Mutations in a nanobody designed against a CheW-like domain-containing protein

The target is a CheW-like domain-containing protein from Pseudomonadaceae, represented by this sequence: MQILVFQLADTAAALPTAVIRQVLPFLQLSRFPAAPPGVAGLMNLHGEAIPVVDVAAMSGAPGARARQDTRILLVDYPLPTSGHRPLGLVVEGVAGVHRISATSRRPAGIRLPDYPWLGDVLETPEGLWLWLDLDRLLSPALAALLFQEAA

The starting binder is a nanobody, numbered sequentially and not by an antibody scheme: QVQLQESGGGLVQPGGSLRLSCAASGFTIEDDRMSWVRQAPGEGREWVSDIIIDVDRTYYADSVKGRFTIARDNVKNTLYLLMDSLKSDDTAVYYCARHSLDYETGTATIYWGQGTQVTVSS

Structure prediction before any mutation:
């Protein structure tokens, strides 16, 4: 499988390129009061307001800093009741694309009930990399908040 | 060249079943997100299902969940849509789509097949 590698709290982390629609520079975001923890704001992409979350902040770490290798990953987040919705992920230390065996993915062996997106790791020749499980990143309540549509 | 060729459409009675196929060439279906999308007469395109083979994830629209199954044969490089309990509202042209990310430009291209007609009528 093909993966994009980035840093999460100074630990290497990965996301499959198949879920990524676009890799953007760290854009200036519109913040709003009372945003839930981990919500970085909104970005305007071609006239569409797209919610953006900070993966480090969601994971209990300090939020991403605006560095040369900080990126927003535009992903297709599946909402079966509303179809696919675009979601921005702010990540630091984007280091490029690698090819790795799908069998390298395994459970981390540590339970993190508040961070279900961090339950897996990749075994690599360079060590263990965190696997970002996109499907579990947003709770149903948070997804409903971020992707509200008129009924 | 990237090519997607759908087949398996036809006329079926309500409650019936069909299996659609999408033969892919010019890329390996394991590397990319693959989709089924449908278009009913006079309507826009509606997403039906996704598969990301490398992470063994499948996603379905609520309108087809529990009735449709996305599947693949990696050796034949072929994507399938197994449709059960078909309804008249499922009448549409069904398209196979490939989503490809170019990391250097940071952009994606969507490759579409020609479509296959599914008609559900009594």

All structures and binding effects described here come from computational prediction, and none has been measured.

The first step introduces A108V in the binder's CDR3, and predicted affinity for the target rises sharply. Ala108 only grazes the target's Arg21, whereas valine rests against it. The added methyl groups probably fill space beside the arginine, whose long aliphatic stem can accept a nonpolar neighbour. Elsewhere, binder Arg57 gains contact with target Pro78, and binder Trp47 loses contact with target His84. This variant becomes the working design.

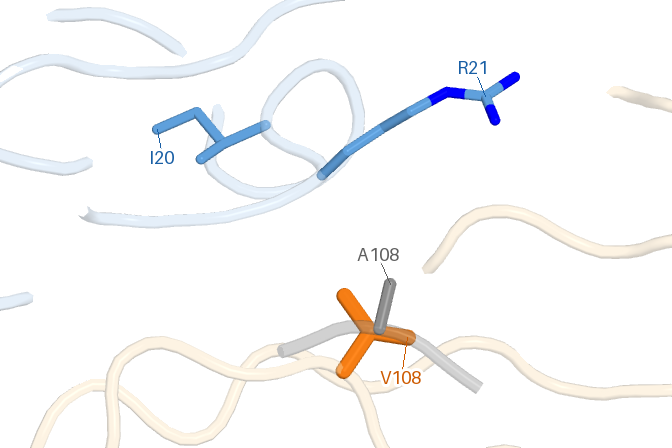
A108V beside target Ile20 and Arg21, with the old side chain in gray, the new one in orange and target residues in blue. Only one of the repeated predictions is pictured each time, with dashes for its possible hydrogen bonds; the discussion ignores those that don't recur across predictions.

In the event of R57D, in CDR2, affinity is expected to decrease. The binder's Arg57 forms a salt bridge with target Asp135, lies against Pro78 and hydrogen-bonds to the backbone of Asp76. Aspartate gives up these interactions and puts a negative charge near Asp135, which likely turns attraction into repulsion. Contacts also shift around target Met1 and Pro16. The working design keeps Arg57.

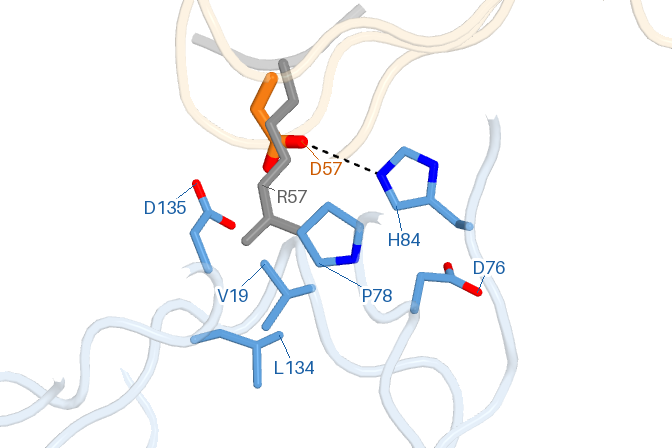
R57D with nearby target residues, including Asp76, Pro78 and Asp135.

When it comes to D54A, also in CDR2, modelled binding gets much better. Asp54 touches the target's Met1, while alanine lies against both Met1 and Pro16, and binder Asp31 gains a hydrogen bond to the backbone of target Gln2. Methionine and proline side chains offer a carboxylate little in return for the water it sheds, so a small nonpolar residue plausibly suits them better. D54A joins A108V in the working design.

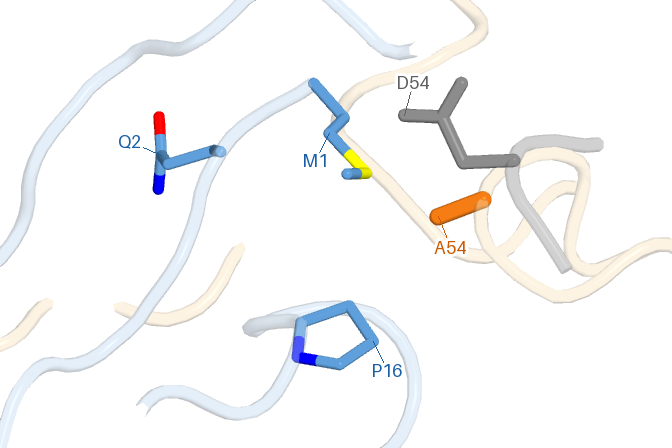
D54A beside target Met1, Gln2 and Pro16.

With R57S introduced, computed affinity falls. The short serine only brushes the target's Asp135, and the salt bridge made by arginine is gone. Since a neutral replacement is unfavourable as well as an acidic one, the arginine appears to make a contribution of its own. The mutation is dropped.

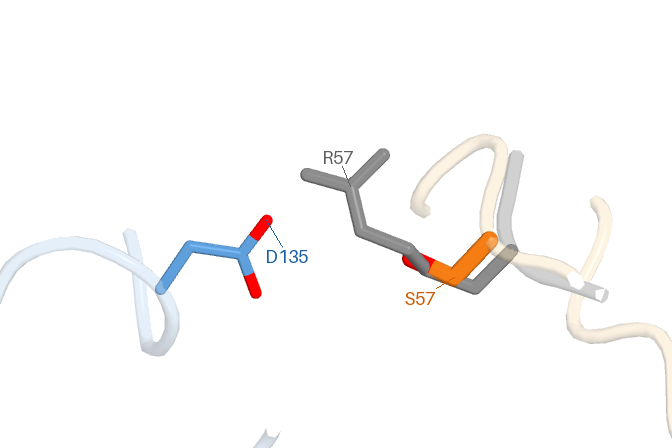
R57S and the target's Asp135.

In the case of D31G, in CDR1, affinity is predicted to decrease steeply. The binder's Asp31 pairs with target Arg99 in a salt bridge, and it both touches Gln2 and hydrogen-bonds to its backbone. Glycine has only marginal contact with target Met1 and Ala18. Losing the polar anchor is the likely cause, perhaps compounded by a more flexible loop, and Asp31 stays.

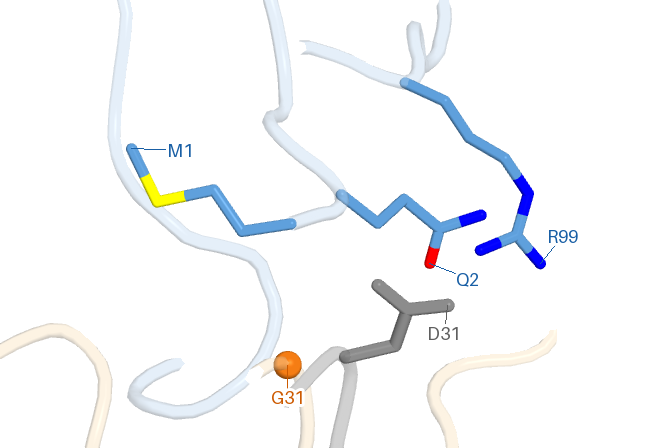
D31G with target Met1, Gln2 and Arg99.

As for G106N, in CDR3, predicted binding gets much worse. Gly106 makes a main-chain hydrogen bond to the backbone of the target's Val23, in a strand. Asparagine keeps that bond and adds contact with the valine, so the contacts do not explain the loss. The loop may need a conformation that glycine adopts more easily. The working design is unchanged.

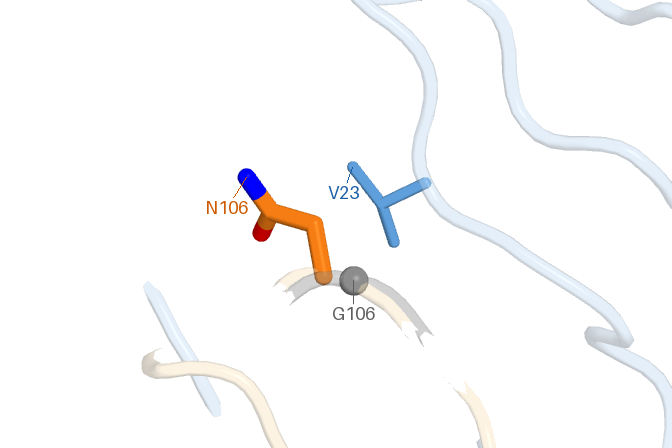
G106N next to target Val23.

With I52R in CDR2, modelled affinity declines. Ile52 sits against the target's helical Ala18 and Val19. Arginine keeps Ala18 and gains a salt bridge to target Asp76 and a hydrogen bond to His84, but it leaves Val19 and approaches the positive Arg21. Binder Asp31 also loses its hydrogen bond to target Gln2. These costs seem to outweigh the new polar contacts, and isoleucine is retained.

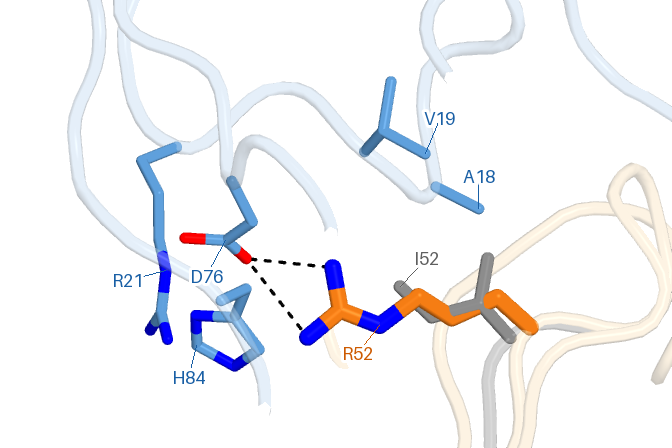
I52R among target Ala18, Val19, Arg21, Asp76 and His84.

In the event of Y103I, in CDR3, affinity is expected to stay about the same. Tyr103 spreads over the target's Leu4, Val94, Gly96 and Val97, of which isoleucine keeps Leu4 and Val97. An aromatic ring thus appears dispensable when a hydrophobic side chain still covers this part of the patch. With no clear gain, the working design keeps tyrosine.

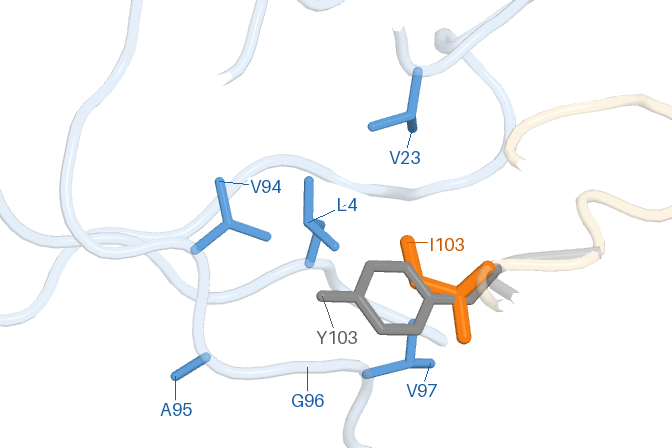
Y103I with target Leu4, Val23 and the stretch from Val94 to Val97.

When it comes to Y103T, computed binding gets worse. Of the target residues that tyrosine covers, threonine touches only Val97. It is branched like isoleucine but shorter and more polar, and the comparison suggests that reaching the target's Leu4 matters. The mutation is not carried forward.

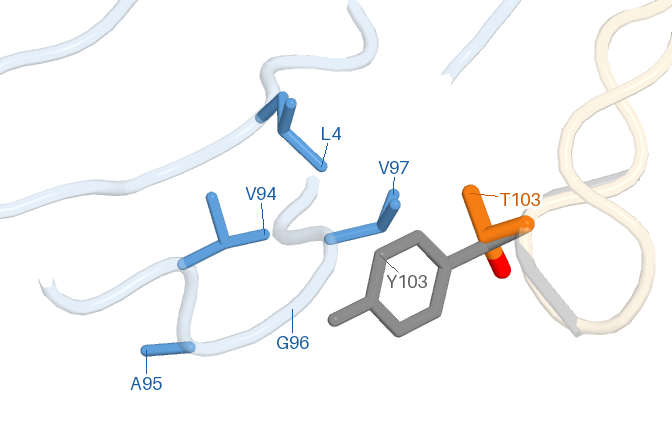
Y103T beside target Leu4 and Val94 to Val97.

With L101N introduced in CDR3, predicted affinity falls sharply. Leu101 nestles against the target's Thr17, Ile20 and Val23, whereas asparagine hydrogen-bonds to the backbone of Ile20 and Arg21. The binder's Asp31 and Tyr103 gain hydrogen bonds to target Thr17, but Tyr103 leaves target Val94, and binder Ala54 parts from target Met1 and Pro16. The new bonds apparently cannot replace the lost nonpolar contact, so Leu101 remains.

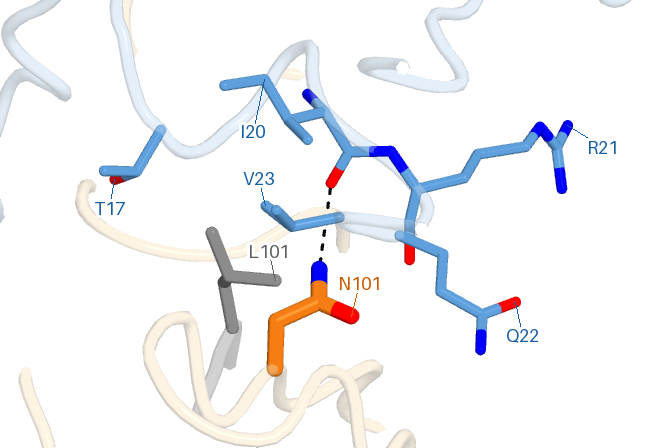
L101N with target Thr17 and Ile20 to Val23.

In the case of Y103Q, affinity is expected to decrease. Glutamine is longer than threonine, yet it too retains only target Val97 from the surface that tyrosine covers. Length alone seems insufficient, probably because a polar amide is a poor partner for leucine and valine side chains. This variant is set aside.

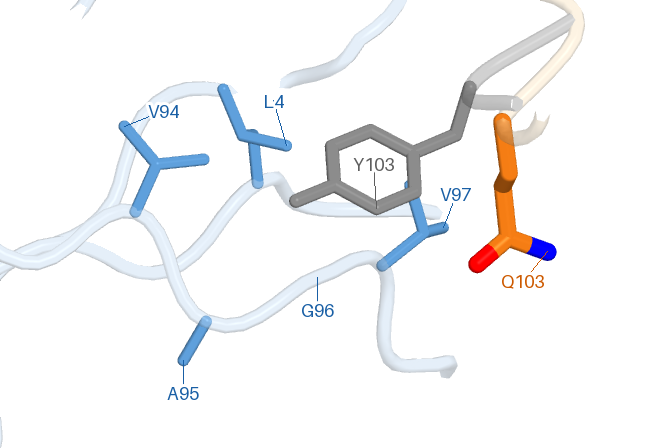
Y103Q near target Leu4 and Val94 to Val97.

Turning to D31Y, modelled binding gets much worse. Tyrosine leans on the target's Met1 but makes neither the salt bridge to Arg99 nor the hydrogen bond to the Gln2 backbone. Both a bulky ring and glycine fare badly here, which points to the missing carboxylate as the shared cause. The working design keeps Asp31.

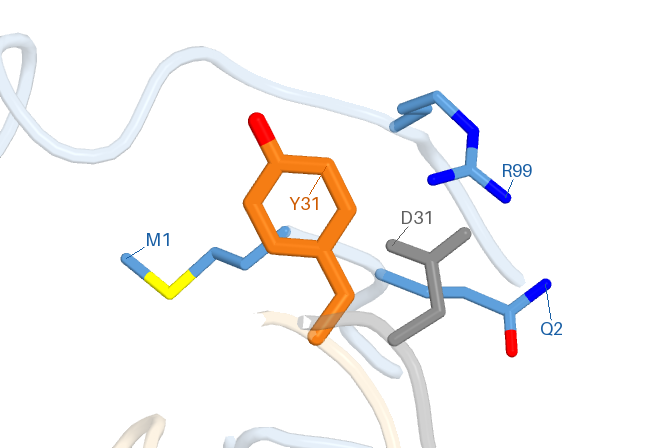
D31Y beside target Met1, Gln2 and Arg99.

With Y103H in place, computed affinity drops. Histidine preserves tyrosine's contacts with the target's Gly96 and Val97 but loses Leu4 and Val94. Every unfavourable replacement so far at binder position 103 is polar and loses target Leu4, while the tolerated isoleucine keeps it, so hydrophobic contact there seems more important than a ring. Tyr103 stays.

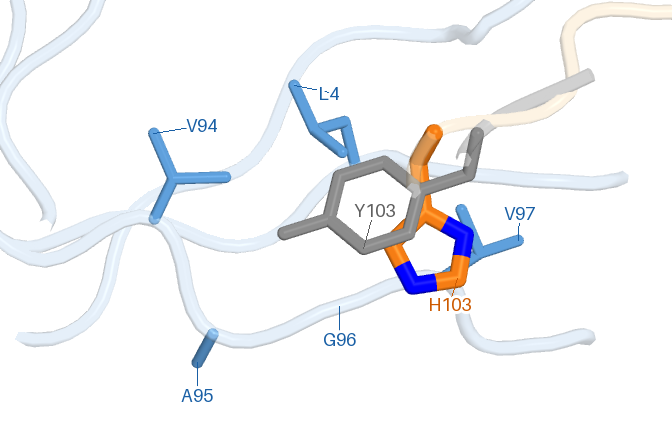
Y103H with target Leu4 and Val94 to Val97.

In the event of V108Y, affinity is predicted to decrease greatly. Val108 rests against the target's Arg21, but the tyrosine variant cannot be placed reliably, leaving no new contacts to interpret. One possibility is that a space which favours valine over alanine is too tight for a large ring. Valine is retained.

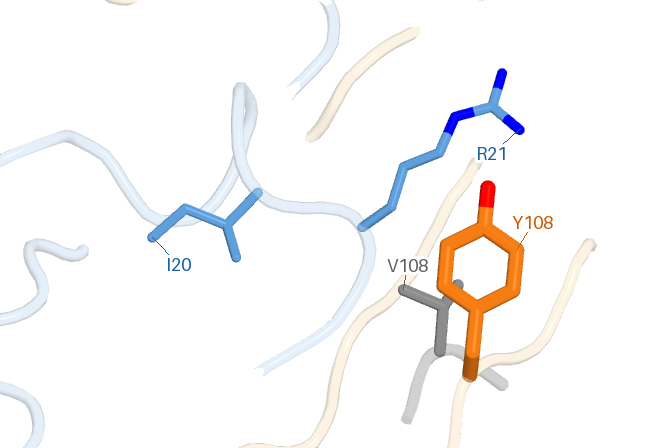
V108Y beside target Ile20 and Arg21.

When it comes to Y59H, in CDR2, predicted binding stays roughly where it was. Tyrosine and histidine both lie along the target's Ser82, Gly83 and His84. Either flat ring seems able to cover this stretch of strand, and the working design continues with Tyr59.

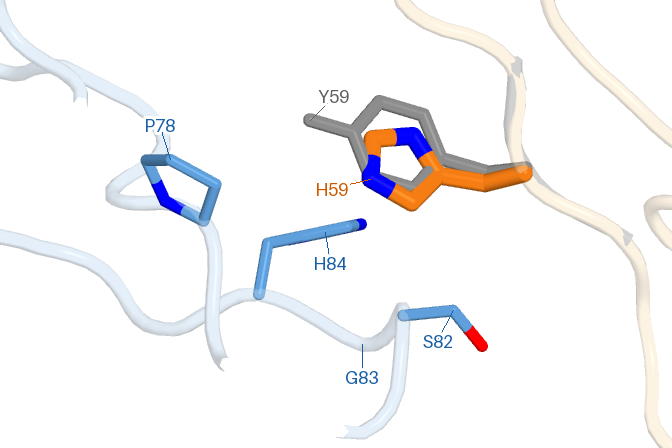
Y59H with target Pro78, Ser82, Gly83 and His84.

With R33Y introduced in CDR1, modelled affinity falls steeply. Arg33 has only glancing contact with the target's Ala18 and Asp76, while tyrosine presses against Ala18 and Arg21. Nearby, binder Asp31 leaves target Gln2 and bonds to the backbone of Met1, and binder Ala54 loses its contact with that methionine. The ring may unsettle its neighbours, and removing a positive charge near target Asp76 may add to the cost. The mutation is discarded.

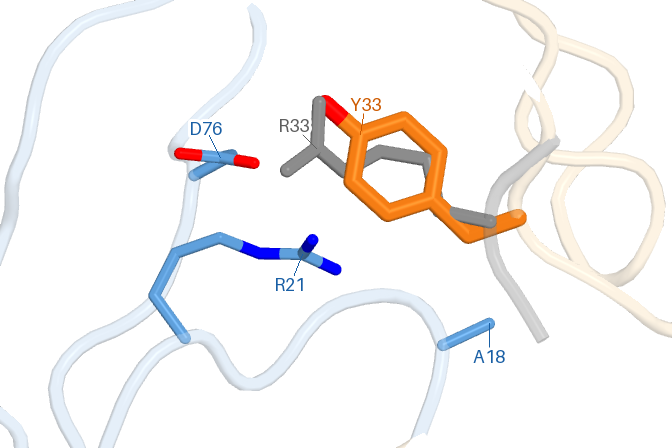
R33Y among target Ala18, Arg21 and Asp76.

In the case of D31T, affinity is expected to decrease. Threonine hydrogen-bonds to the target's Arg99 but lacks aspartate's salt bridge and its hold on Gln2. The surviving link to the arginine may explain why the penalty is milder than with glycine or tyrosine. Asp31 is again kept.

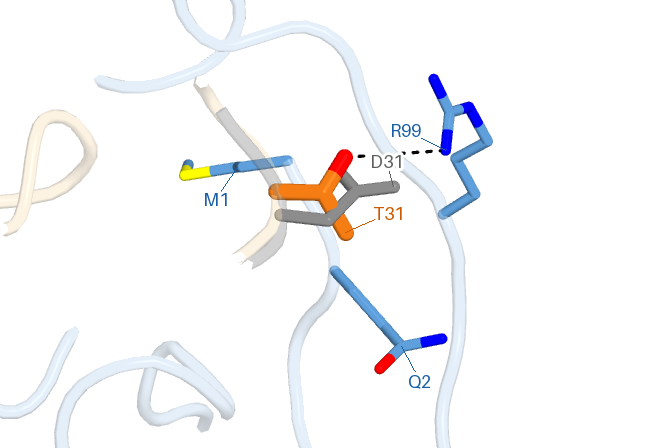
D31T near target Met1, Gln2 and Arg99.

As for S100H, in CDR3, predicted binding gets better. Ser100 has no consistent contact with the target, and histidine only skims its Gln2. Elsewhere, binder Thr28 gains a hydrogen bond to target Arg99. The histidine's own contact explains little, so the benefit may be indirect, perhaps through the positioning of CDR1. S100H enters the working design.

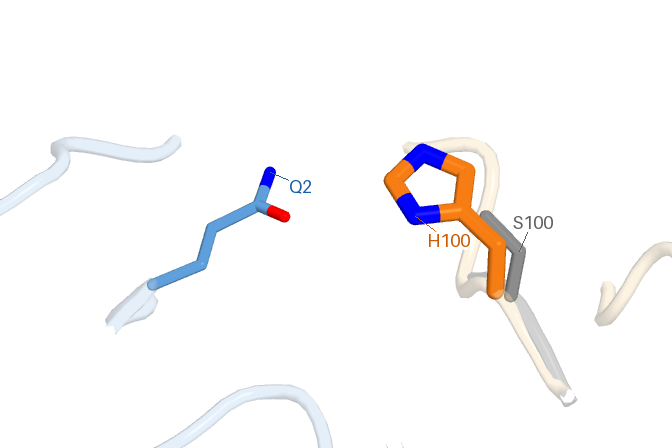
S100H next to target Gln2.

The best design of the series carries D54A, S100H and A108V. Its interface is modelled with confidence, and it is predicted to bind far better than the starting nanobody. Its sequence is: QVQLQESGGGLVQPGGSLRLSCAASGFTIEDDRMSWVRQAPGEGREWVSDIIIAVDRTYYADSVKGRFTIARDNVKNTLYLLMDSLKSDDTAVYYCARHHLDYETGTVTIYWGQGTQVTVSS

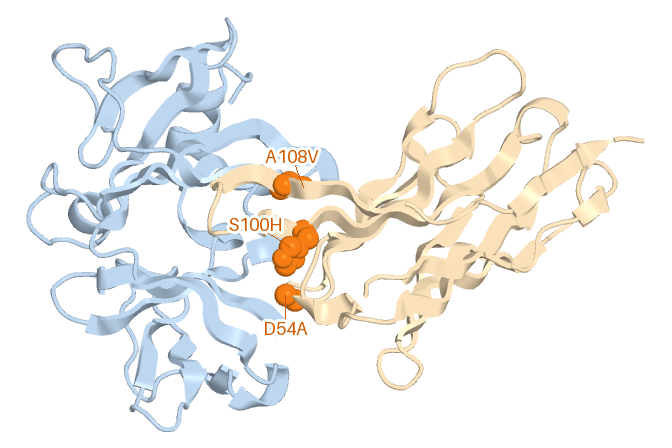
The whole final complex, with the target in pale blue, the binder in pale orange and the side chains changed by D54A, S100H and A108V as orange spheres.

Taken together, the predictions favour a binder that meets this target's nonpolar surfaces with nonpolar side chains of fitting size. In CDR3, that means leucine at 101 against target Thr17, Ile20 and Val23, valine at 108 against target Arg21, and tyrosine or isoleucine at 103 reaching target Leu4 and Val97. In CDR2, it means isoleucine at 52 on target Ala18 and Val19, alanine at 54 beside target Met1 and Pro16, and a ring at 59, where tyrosine and histidine serve about equally.

The predictions also favour matched charges, with binder Asp31 facing target Arg99 and binder Arg57 facing target Asp135. Glycine is preferred at binder position 106, where the backbone pairs with target Val23, as are arginine at 33 and histidine at 100, although direct contacts do not account for these preferences. The changes to the binder that the predictions disfavour are those that break either salt bridge, place charge at 52 or 54, trade hydrophobic contact at 101 or 103 for polar groups, or introduce tyrosine at 33 or 108.